Side-chain changes in a minibinder against an Actinoplanes transcriptional regulator

Target sequence: MHDVRVVTEPPTRAIAAISGRWVLQILWVVLHSGGMRFTEIQRRIPGISPPMLSGRLRRLEEDGLLTRVQHAGAPPRVEYSPTPLAEQLRPLLDELGRWSRDHFDPPPGG

Starting binder sequence: PPPPQITMEELLQLFREAKAESEEQVQRLKEEARRRIAALESGEERREVRMQTMNAAIDVVTDVFAEKIAAWFRRQQQ

Backbone model:
């Protein structure tokens, strides 16, 4: 049986990619939704401009963290989905999600 | 020599440090947002300010995190 051990070291290119502004937020949003269109991602990240989001998505695709998926239809539907490389970052993104929830849940008693 | 490789455990530790170092600035952002929300009448506008505040706070933490990653790699090269 060739059971491959879980890799505990993310590849260096993935670490370099996550240093950009908005990158962790985009990855977090996409990893938790399974595939998202450009406008859906933008709606989840208020304050990001369309040119900035477009550039970040292109770079994430080039770095192998997202894949652009086109579904048949008229017009065709384009979605961005995480790659296996991005899945290796899930422990970090889960930590970000927990931190975000801890800080931004509504306070009790208003 | 092979390039240094950071483990997930080390990466998570750097992220926790970035969160701790960012706490004061994050609290200031939350306080400012609370004042802005108190002046708004629309539920939609309040939700937008909350989301913008969350994204700004994440940006603060991730900026510190990126600096800690860079510093980690520099230490490995000395």
């Amino acid at each position: 049986m060739h059971d491959v051990r879980v890799v505990t070291e993310p590849p260096t290119r993935a670490i370099a990619a996550i240093s950009g502004r908005w990158v962790l937020q985009i990855l977090w949003v996409v990893l938790h939704s399974g595939g998202m269109r450009f406008t859906e991602i933008q709606r989840r990240i208020p304050g990001i401009s369309p040119p900035m989001l477009s550039g970040r998505l292109r770079r994430l695709e080039e770095d192998g963290l997202l894949t652009r998926v086109q579904h048949a239809g008229a017009p065709p539907r384009v979605e961005y989905s995480p790659t296996p490389l991005a899945e290796q970052l899930r422990p970090l993104l889960d930590e970000l999600g927990r931190w975000s929830r801890d800080h931004f849940d509504p306070p009790p008693g208003g | 020599p092979p390039p240094p490789q950071i483990t997930m455990e080390e990466l998570l530790q750097l992220f926790r440090e970035a969160k701790a170092e960012s706490e004061e600035q994050v609290q200031r952002l939350k306080e400012e947002a609370r004042r802005r929300i108190a002046a708004l009448e629309s539920g939609e506008e309040r939700r937008e300010v909350r989301m913008q505040t969350m994204n700004a706070a994440i940006d603060v933490v991730t900026d510190v995190f990126a600096e800690k990653i860079a510093a980690w790699f520099r230490r490995q090269q000395q």

The target was a winged helix-turn-helix transcriptional regulator from Actinoplanes, or possibly one domain of it, and the binder was a 78-residue miniprotein. All structures and effects on binding described here were computed, and none was measured.

The site was largely helical. In the starting model, binder helix 1 lay along target P91, L92, E95, L96, W99 and H103. Helix 2 shared part of that surface and also reached target I18, S19, R21, L24, Q25, P46 and F104, while the binder's N-terminal loop met target I15. Below, residues belong to the binder unless marked as the target's.

Variant 1. Carrying L12A, the binder was predicted to attach far less firmly than the starting design, which remained the current lead. In helix 1, L12 had rested against target P91 and L92, whereas alanine made no steady contact. M8, L11 and N55 also lost contacts, suggesting that the leucine's bulk helped seat the wider interface.

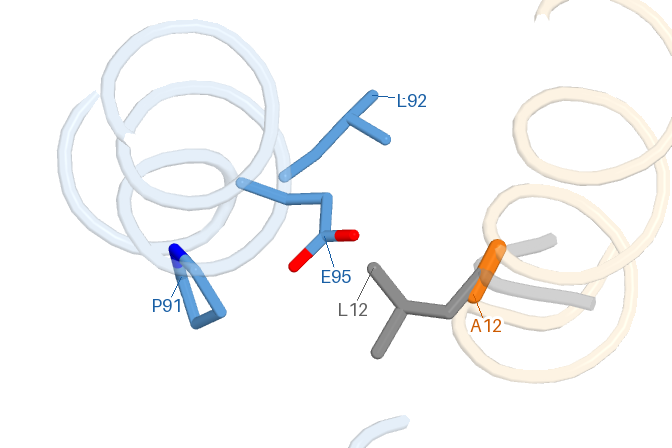
L12A beside target P91, L92 and E95, with the old side chain gray, the new one orange and target residues blue. The close-ups each come from a single predicted structure, whose polar contacts are dashed; the description keeps to bonds found in a majority of the models.

Variant 2. With I6M and Q76R on the binder, predicted binding went up, and this variant became the current lead. Loop residue 6 lay against target I15 before and after, while position 76 in helix 2 had no lasting contact either way. F73 lost its contact with target I15. Flexible methionine may have fitted better, but the contacts did not explain the gain, and neither change was tested alone.

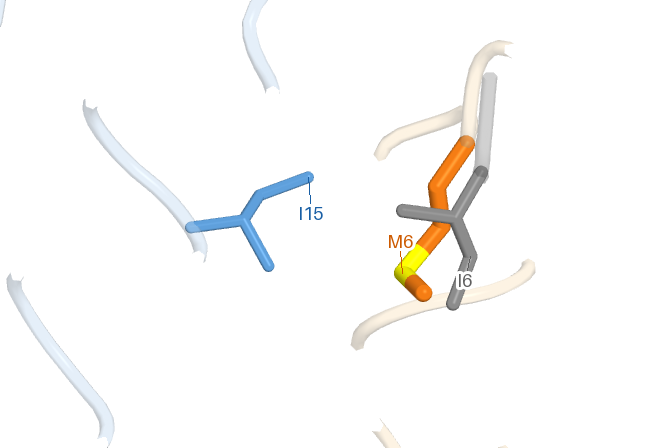
I6M beside target I15.

Variant 3. Computationally, the binder carrying V26A bound very unfavorably compared with the current lead, and the change was dropped. V26 in helix 1 had touched target W99 and H103; alanine reached only the tryptophan. Valine's branched side chain probably filled space beside these rings, and new contacts from L11 and T53 did not compensate.

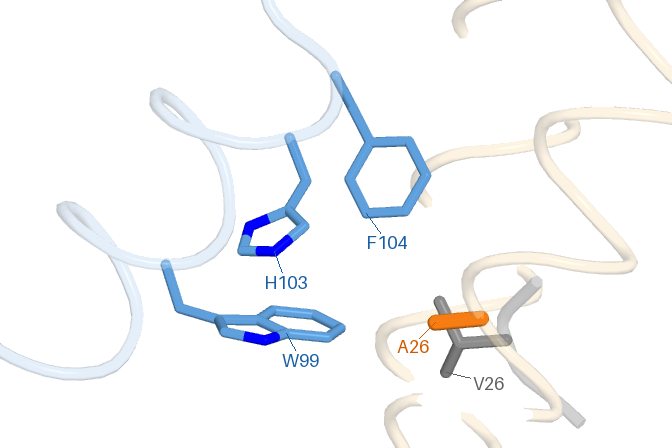
V26A beside target W99, H103 and F104.

Variant 4. With K19A and S22A, predicted affinity stayed about level with the current lead, which was kept. In helix 1, A19 gave up lysine's salt bridge to target E95 and only grazed target W99, which F15 now contacted. Position 22 had no steady contact in either form. The salt bridge appeared dispensable, perhaps because water competes well for charged groups.

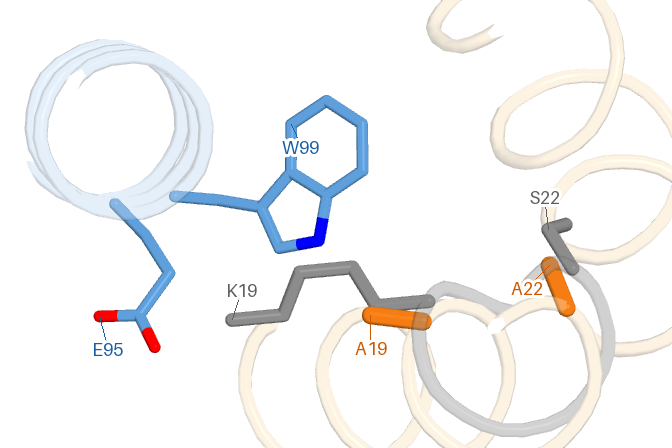
K19A and S22A with target E95 and W99.

Variant 5. The F15V and N55F variant was expected to bind far less tightly than the current lead and was set aside. F15 in helix 1 had covered target L92, E95 and L96. N55 in helix 2 had touched target W22 and hydrogen-bonded to the backbone of target P46. The variant could not be placed reliably, so its contacts were unknown. Shrinking a hydrophobic side chain, removing a hydrogen-bonding group, or both could have been responsible.

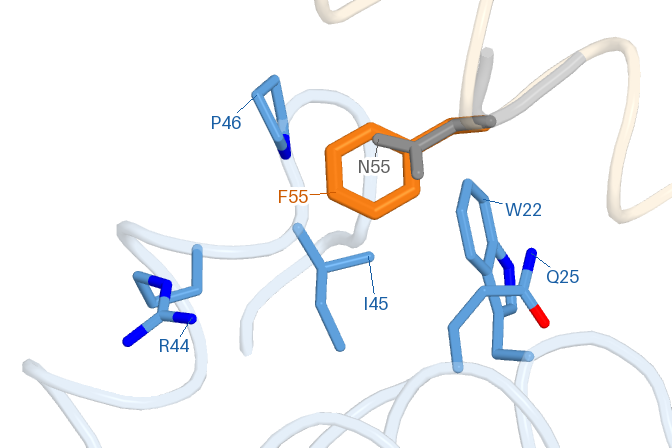
N55F laid onto the earlier design's pose, near target W22, Q25 and P46.

Variant 6. As for E48Y, the modelled binder held the target much like the current lead, and the change was not adopted. Neither glutamate nor tyrosine at this helix 2 position engaged the target steadily, which probably explained why exchanging a charge for a ring mattered so little.

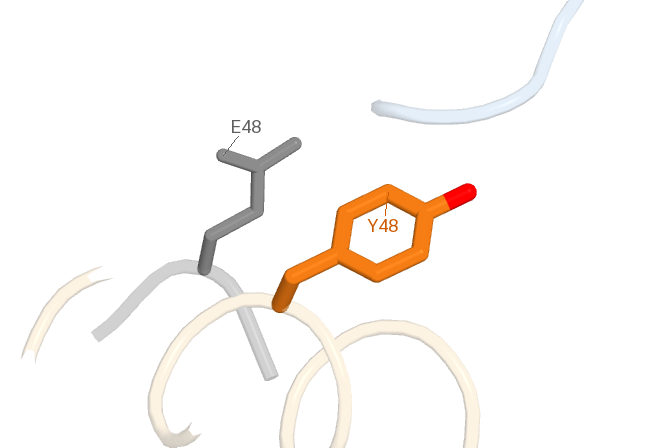
E48Y, with no target residue close enough to draw.

Variant 7. Carrying F15L and M51Q, the binder was predicted to attach far less firmly than the current lead, so neither change was kept. L15 still met target L92 and E95 but no longer reached target L96. In helix 2, Q51 lay against target P46 as methionine had. The lost reach was a plausible cause, although putting a polar amide against proline could also have contributed.

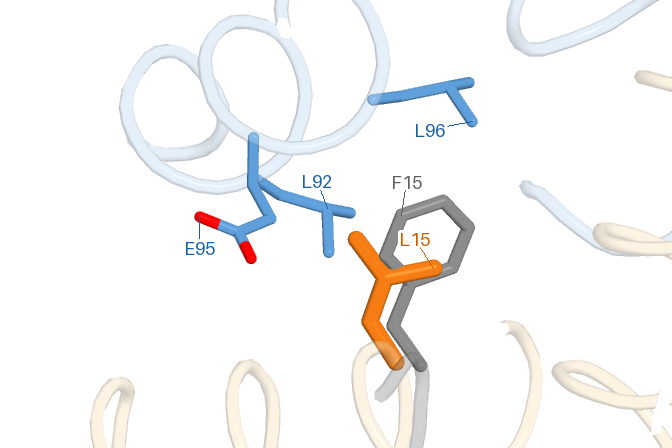
F15L beside target L92, E95 and L96.

Variant 8. With Q52Y on the binder, computed binding was essentially flat, and the current lead stood. Q52 in helix 2 had no stable partner on the target, and tyrosine merely brushed target G47. Glycine has no side chain, so it presumably offered the ring little surface to bury.

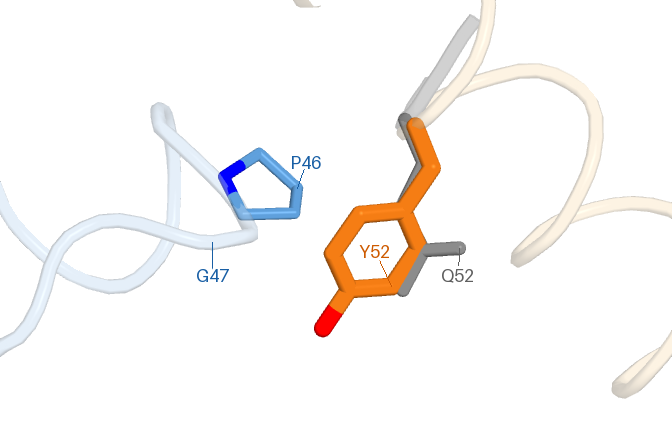
Q52Y near target P46 and G47.

Variant 9. Computationally, the binder carrying L12H compared very unfavorably with the current lead and was discarded. Histidine preserved the contacts with target P91 and L92 and added a hydrogen bond to target E95, while R16 lost its salt bridge to that glutamate. Together with L12A, this suggested that position 12 needed both bulk and nonpolar character. A new hydrogen bond need not repay the cost of burying a polar ring.

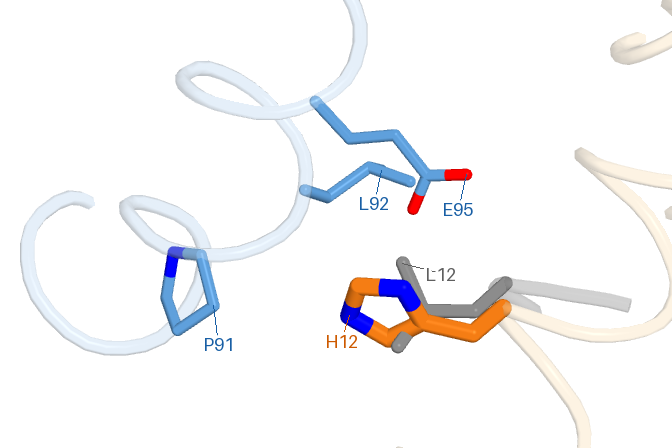
L12H beside target P91, L92 and E95.

Variant 10. With M6W, predicted affinity diminished, and the current lead kept its methionine. Tryptophan still leaned on target I15, and L11 gained a contact with target L92, so the contacts gave no clear reason for the decline. The large, rigid ring may have been harder for the loop to accommodate.

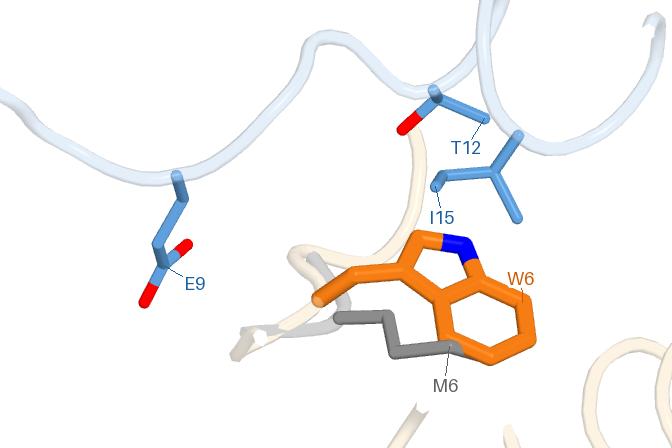
M6W near target E9, T12 and I15.

Variant 11. The K19R and V26A variant was expected to bind less tightly than the current lead and was not retained. Arginine preserved the salt bridge to target E95 and the contact with target W99, but sat near the like charge of target R98. A26 lost target H103 and scarcely reached target W99. V26A alone had cost more, so it probably drove this loss, with arginine perhaps softening it.

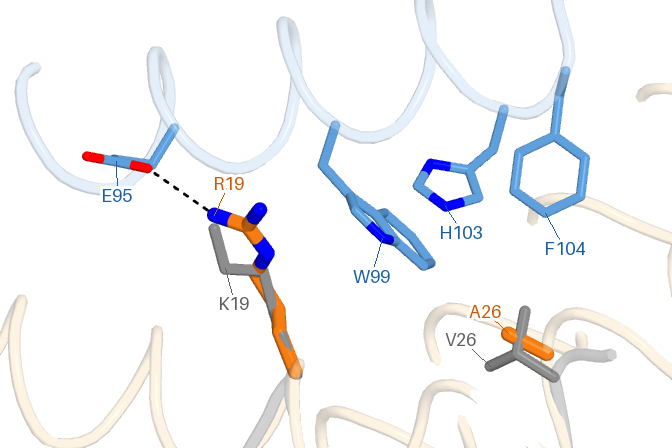
K19R and V26A with target E95, W99, H103 and F104.

Variant 12. As for F15Y, the modelled binder held the target far more loosely than the current lead, and phenylalanine stayed. Tyrosine met the same target residues, L92, E95 and L96, but the binder shifted. In helix 2, D59 lost its salt bridge to target R21, F65 left target L24, and A66 left target S19. Making room for the hydroxyl in a largely nonpolar patch may have displaced that helix.

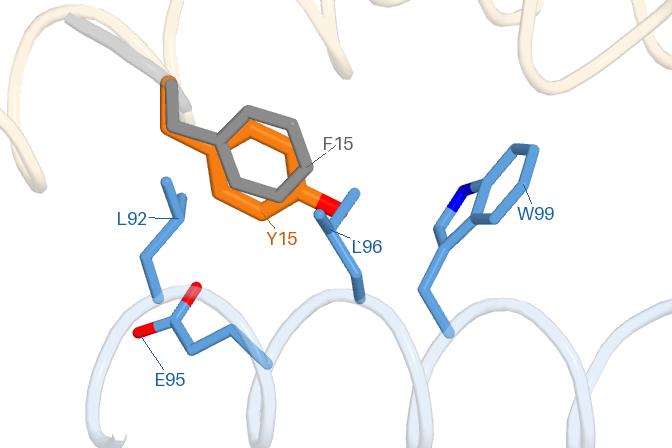
F15Y with target L92, E95, L96 and W99, the old binder laid onto the new pose.

Variant 13. Carrying L11V and F15I, the binder was predicted to attach far less firmly than the current lead, and both changes were dropped. In helix 1, V11 kept its contact with target I15 and added target L92. Isoleucine at binder position 15 touched target L92 and L96 but lost target E95. E23 and N55 lost hydrogen bonds as well. The result fitted a need for phenylalanine's flat ring, though L11V could have shared the blame.

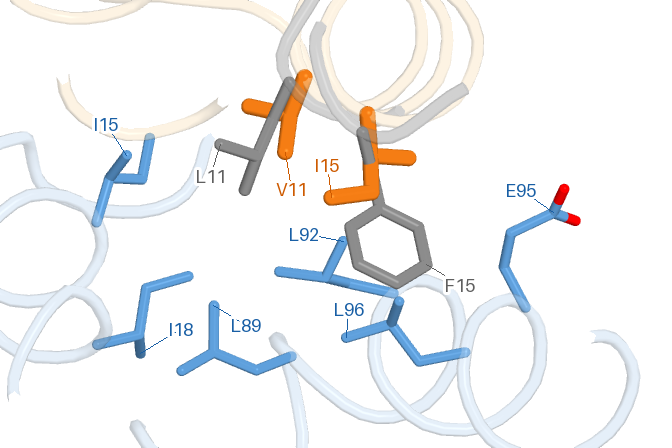
L11V and F15I with target I15, L92, E95 and L96.

Variant 14. With E23L and A66Q on the binder, predicted binding went down, leaving the current lead in place. In helix 1, leucine could not reproduce glutamate's hydrogen bond to target H103 and only skimmed that residue. In helix 2, Q66 stayed against target S19, but F65 and F73 lost contact with target L24 and T12, respectively. Either the missing bond or crowding by glutamine could have mattered.

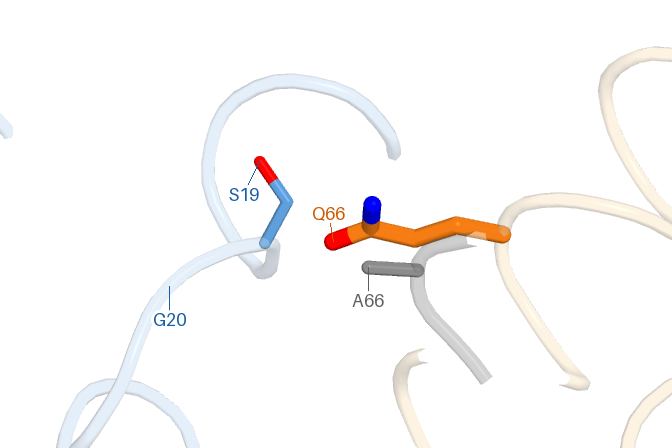
A66Q beside target S19 and G20.

Variant 15. Computationally, the binder carrying K19V bound comparably to the current lead, which was kept. Valine remained against target W99, while the salt bridge to target E95 disappeared, as did the hydrogen bond from E23 to target H103. As in variant 4, the charge at position 19 seemed optional. The result also cautioned against blaming variant 14 on that hydrogen bond alone.

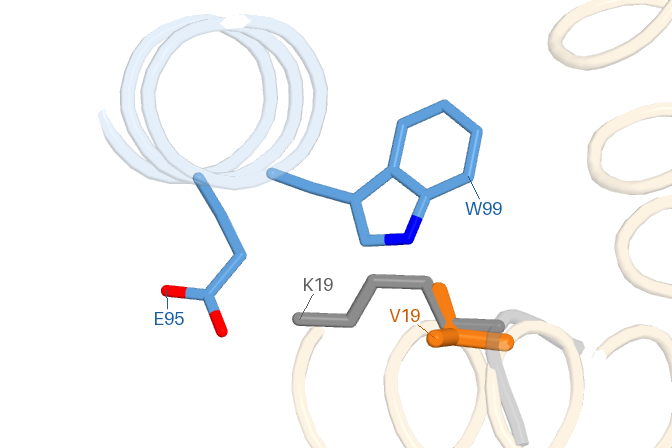
K19V beside target E95 and W99.

Variant 16. With D59N, predicted affinity improved over the current lead, and the change was adopted. D59 in helix 2 had formed a salt bridge with target R21. Asparagine instead nestled against target R21 and W22, hydrogen-bonding to the target's W22 backbone and to target Q25. Q52, N55 and D63 gained contacts, although L12 lost target P91 and F65 lost target L24. Unlike a carboxylate, an amide can donate hydrogen bonds as well as accept them, which probably suited this polar patch.

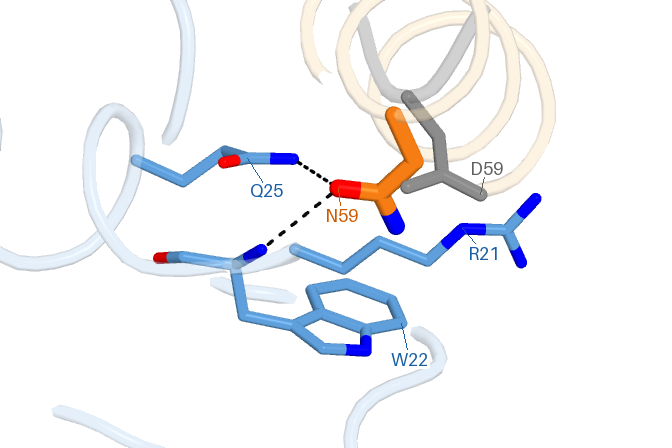
D59N beside target R21, W22 and Q25.

The best design overall was variant 16, carrying I6M, Q76R and D59N. It was predicted to bind far better than the starting design, and its interface was modelled with confidence.

Final binder sequence: PPPPQMTMEELLQLFREAKAESEEQVQRLKEEARRRIAALESGEERREVRMQTMNAAINVVTDVFAEKIAAWFRRRQQ

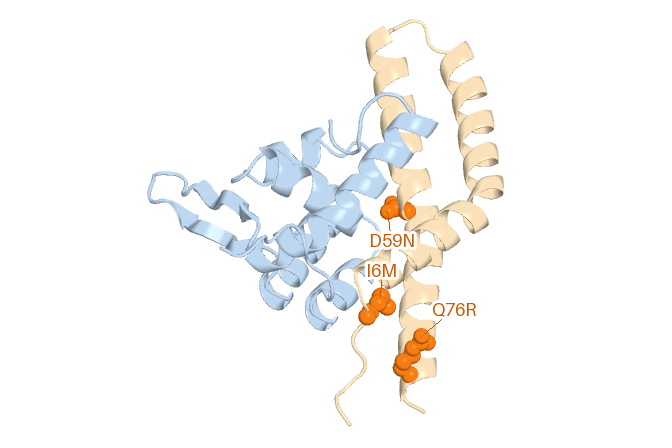
The final complex, with the target pale blue, the binder pale orange, and the side chains of I6M, D59N and Q76R as orange spheres.

Against this target, the predictions favored a closely fitted nonpolar face on helix 1: leucine at 12 against target L92, phenylalanine at 15 across target L92, E95 and L96, and valine at 26 against target W99. They argued against alanine at 12 or 26, histidine at 12 and tyrosine at 15. Aliphatic replacements for F15 also fared very poorly, although each came with a second change.

On helix 2, the predictions favored a neutral amide at 59, able to hydrogen-bond with target W22 and Q25, while D63 supplied a salt bridge to target R21. I58, V61 and F65 added nonpolar contacts, but their preferences went untested. In the loop, methionine at 6 was preferred to tryptophan, though its advantage over isoleucine could not be separated from Q76R. Pairing E23L with A66Q was disfavored. Position 19 did not appear to need its charge, and tyrosines at 48 or 52, with little target surface in reach, brought no predicted benefit.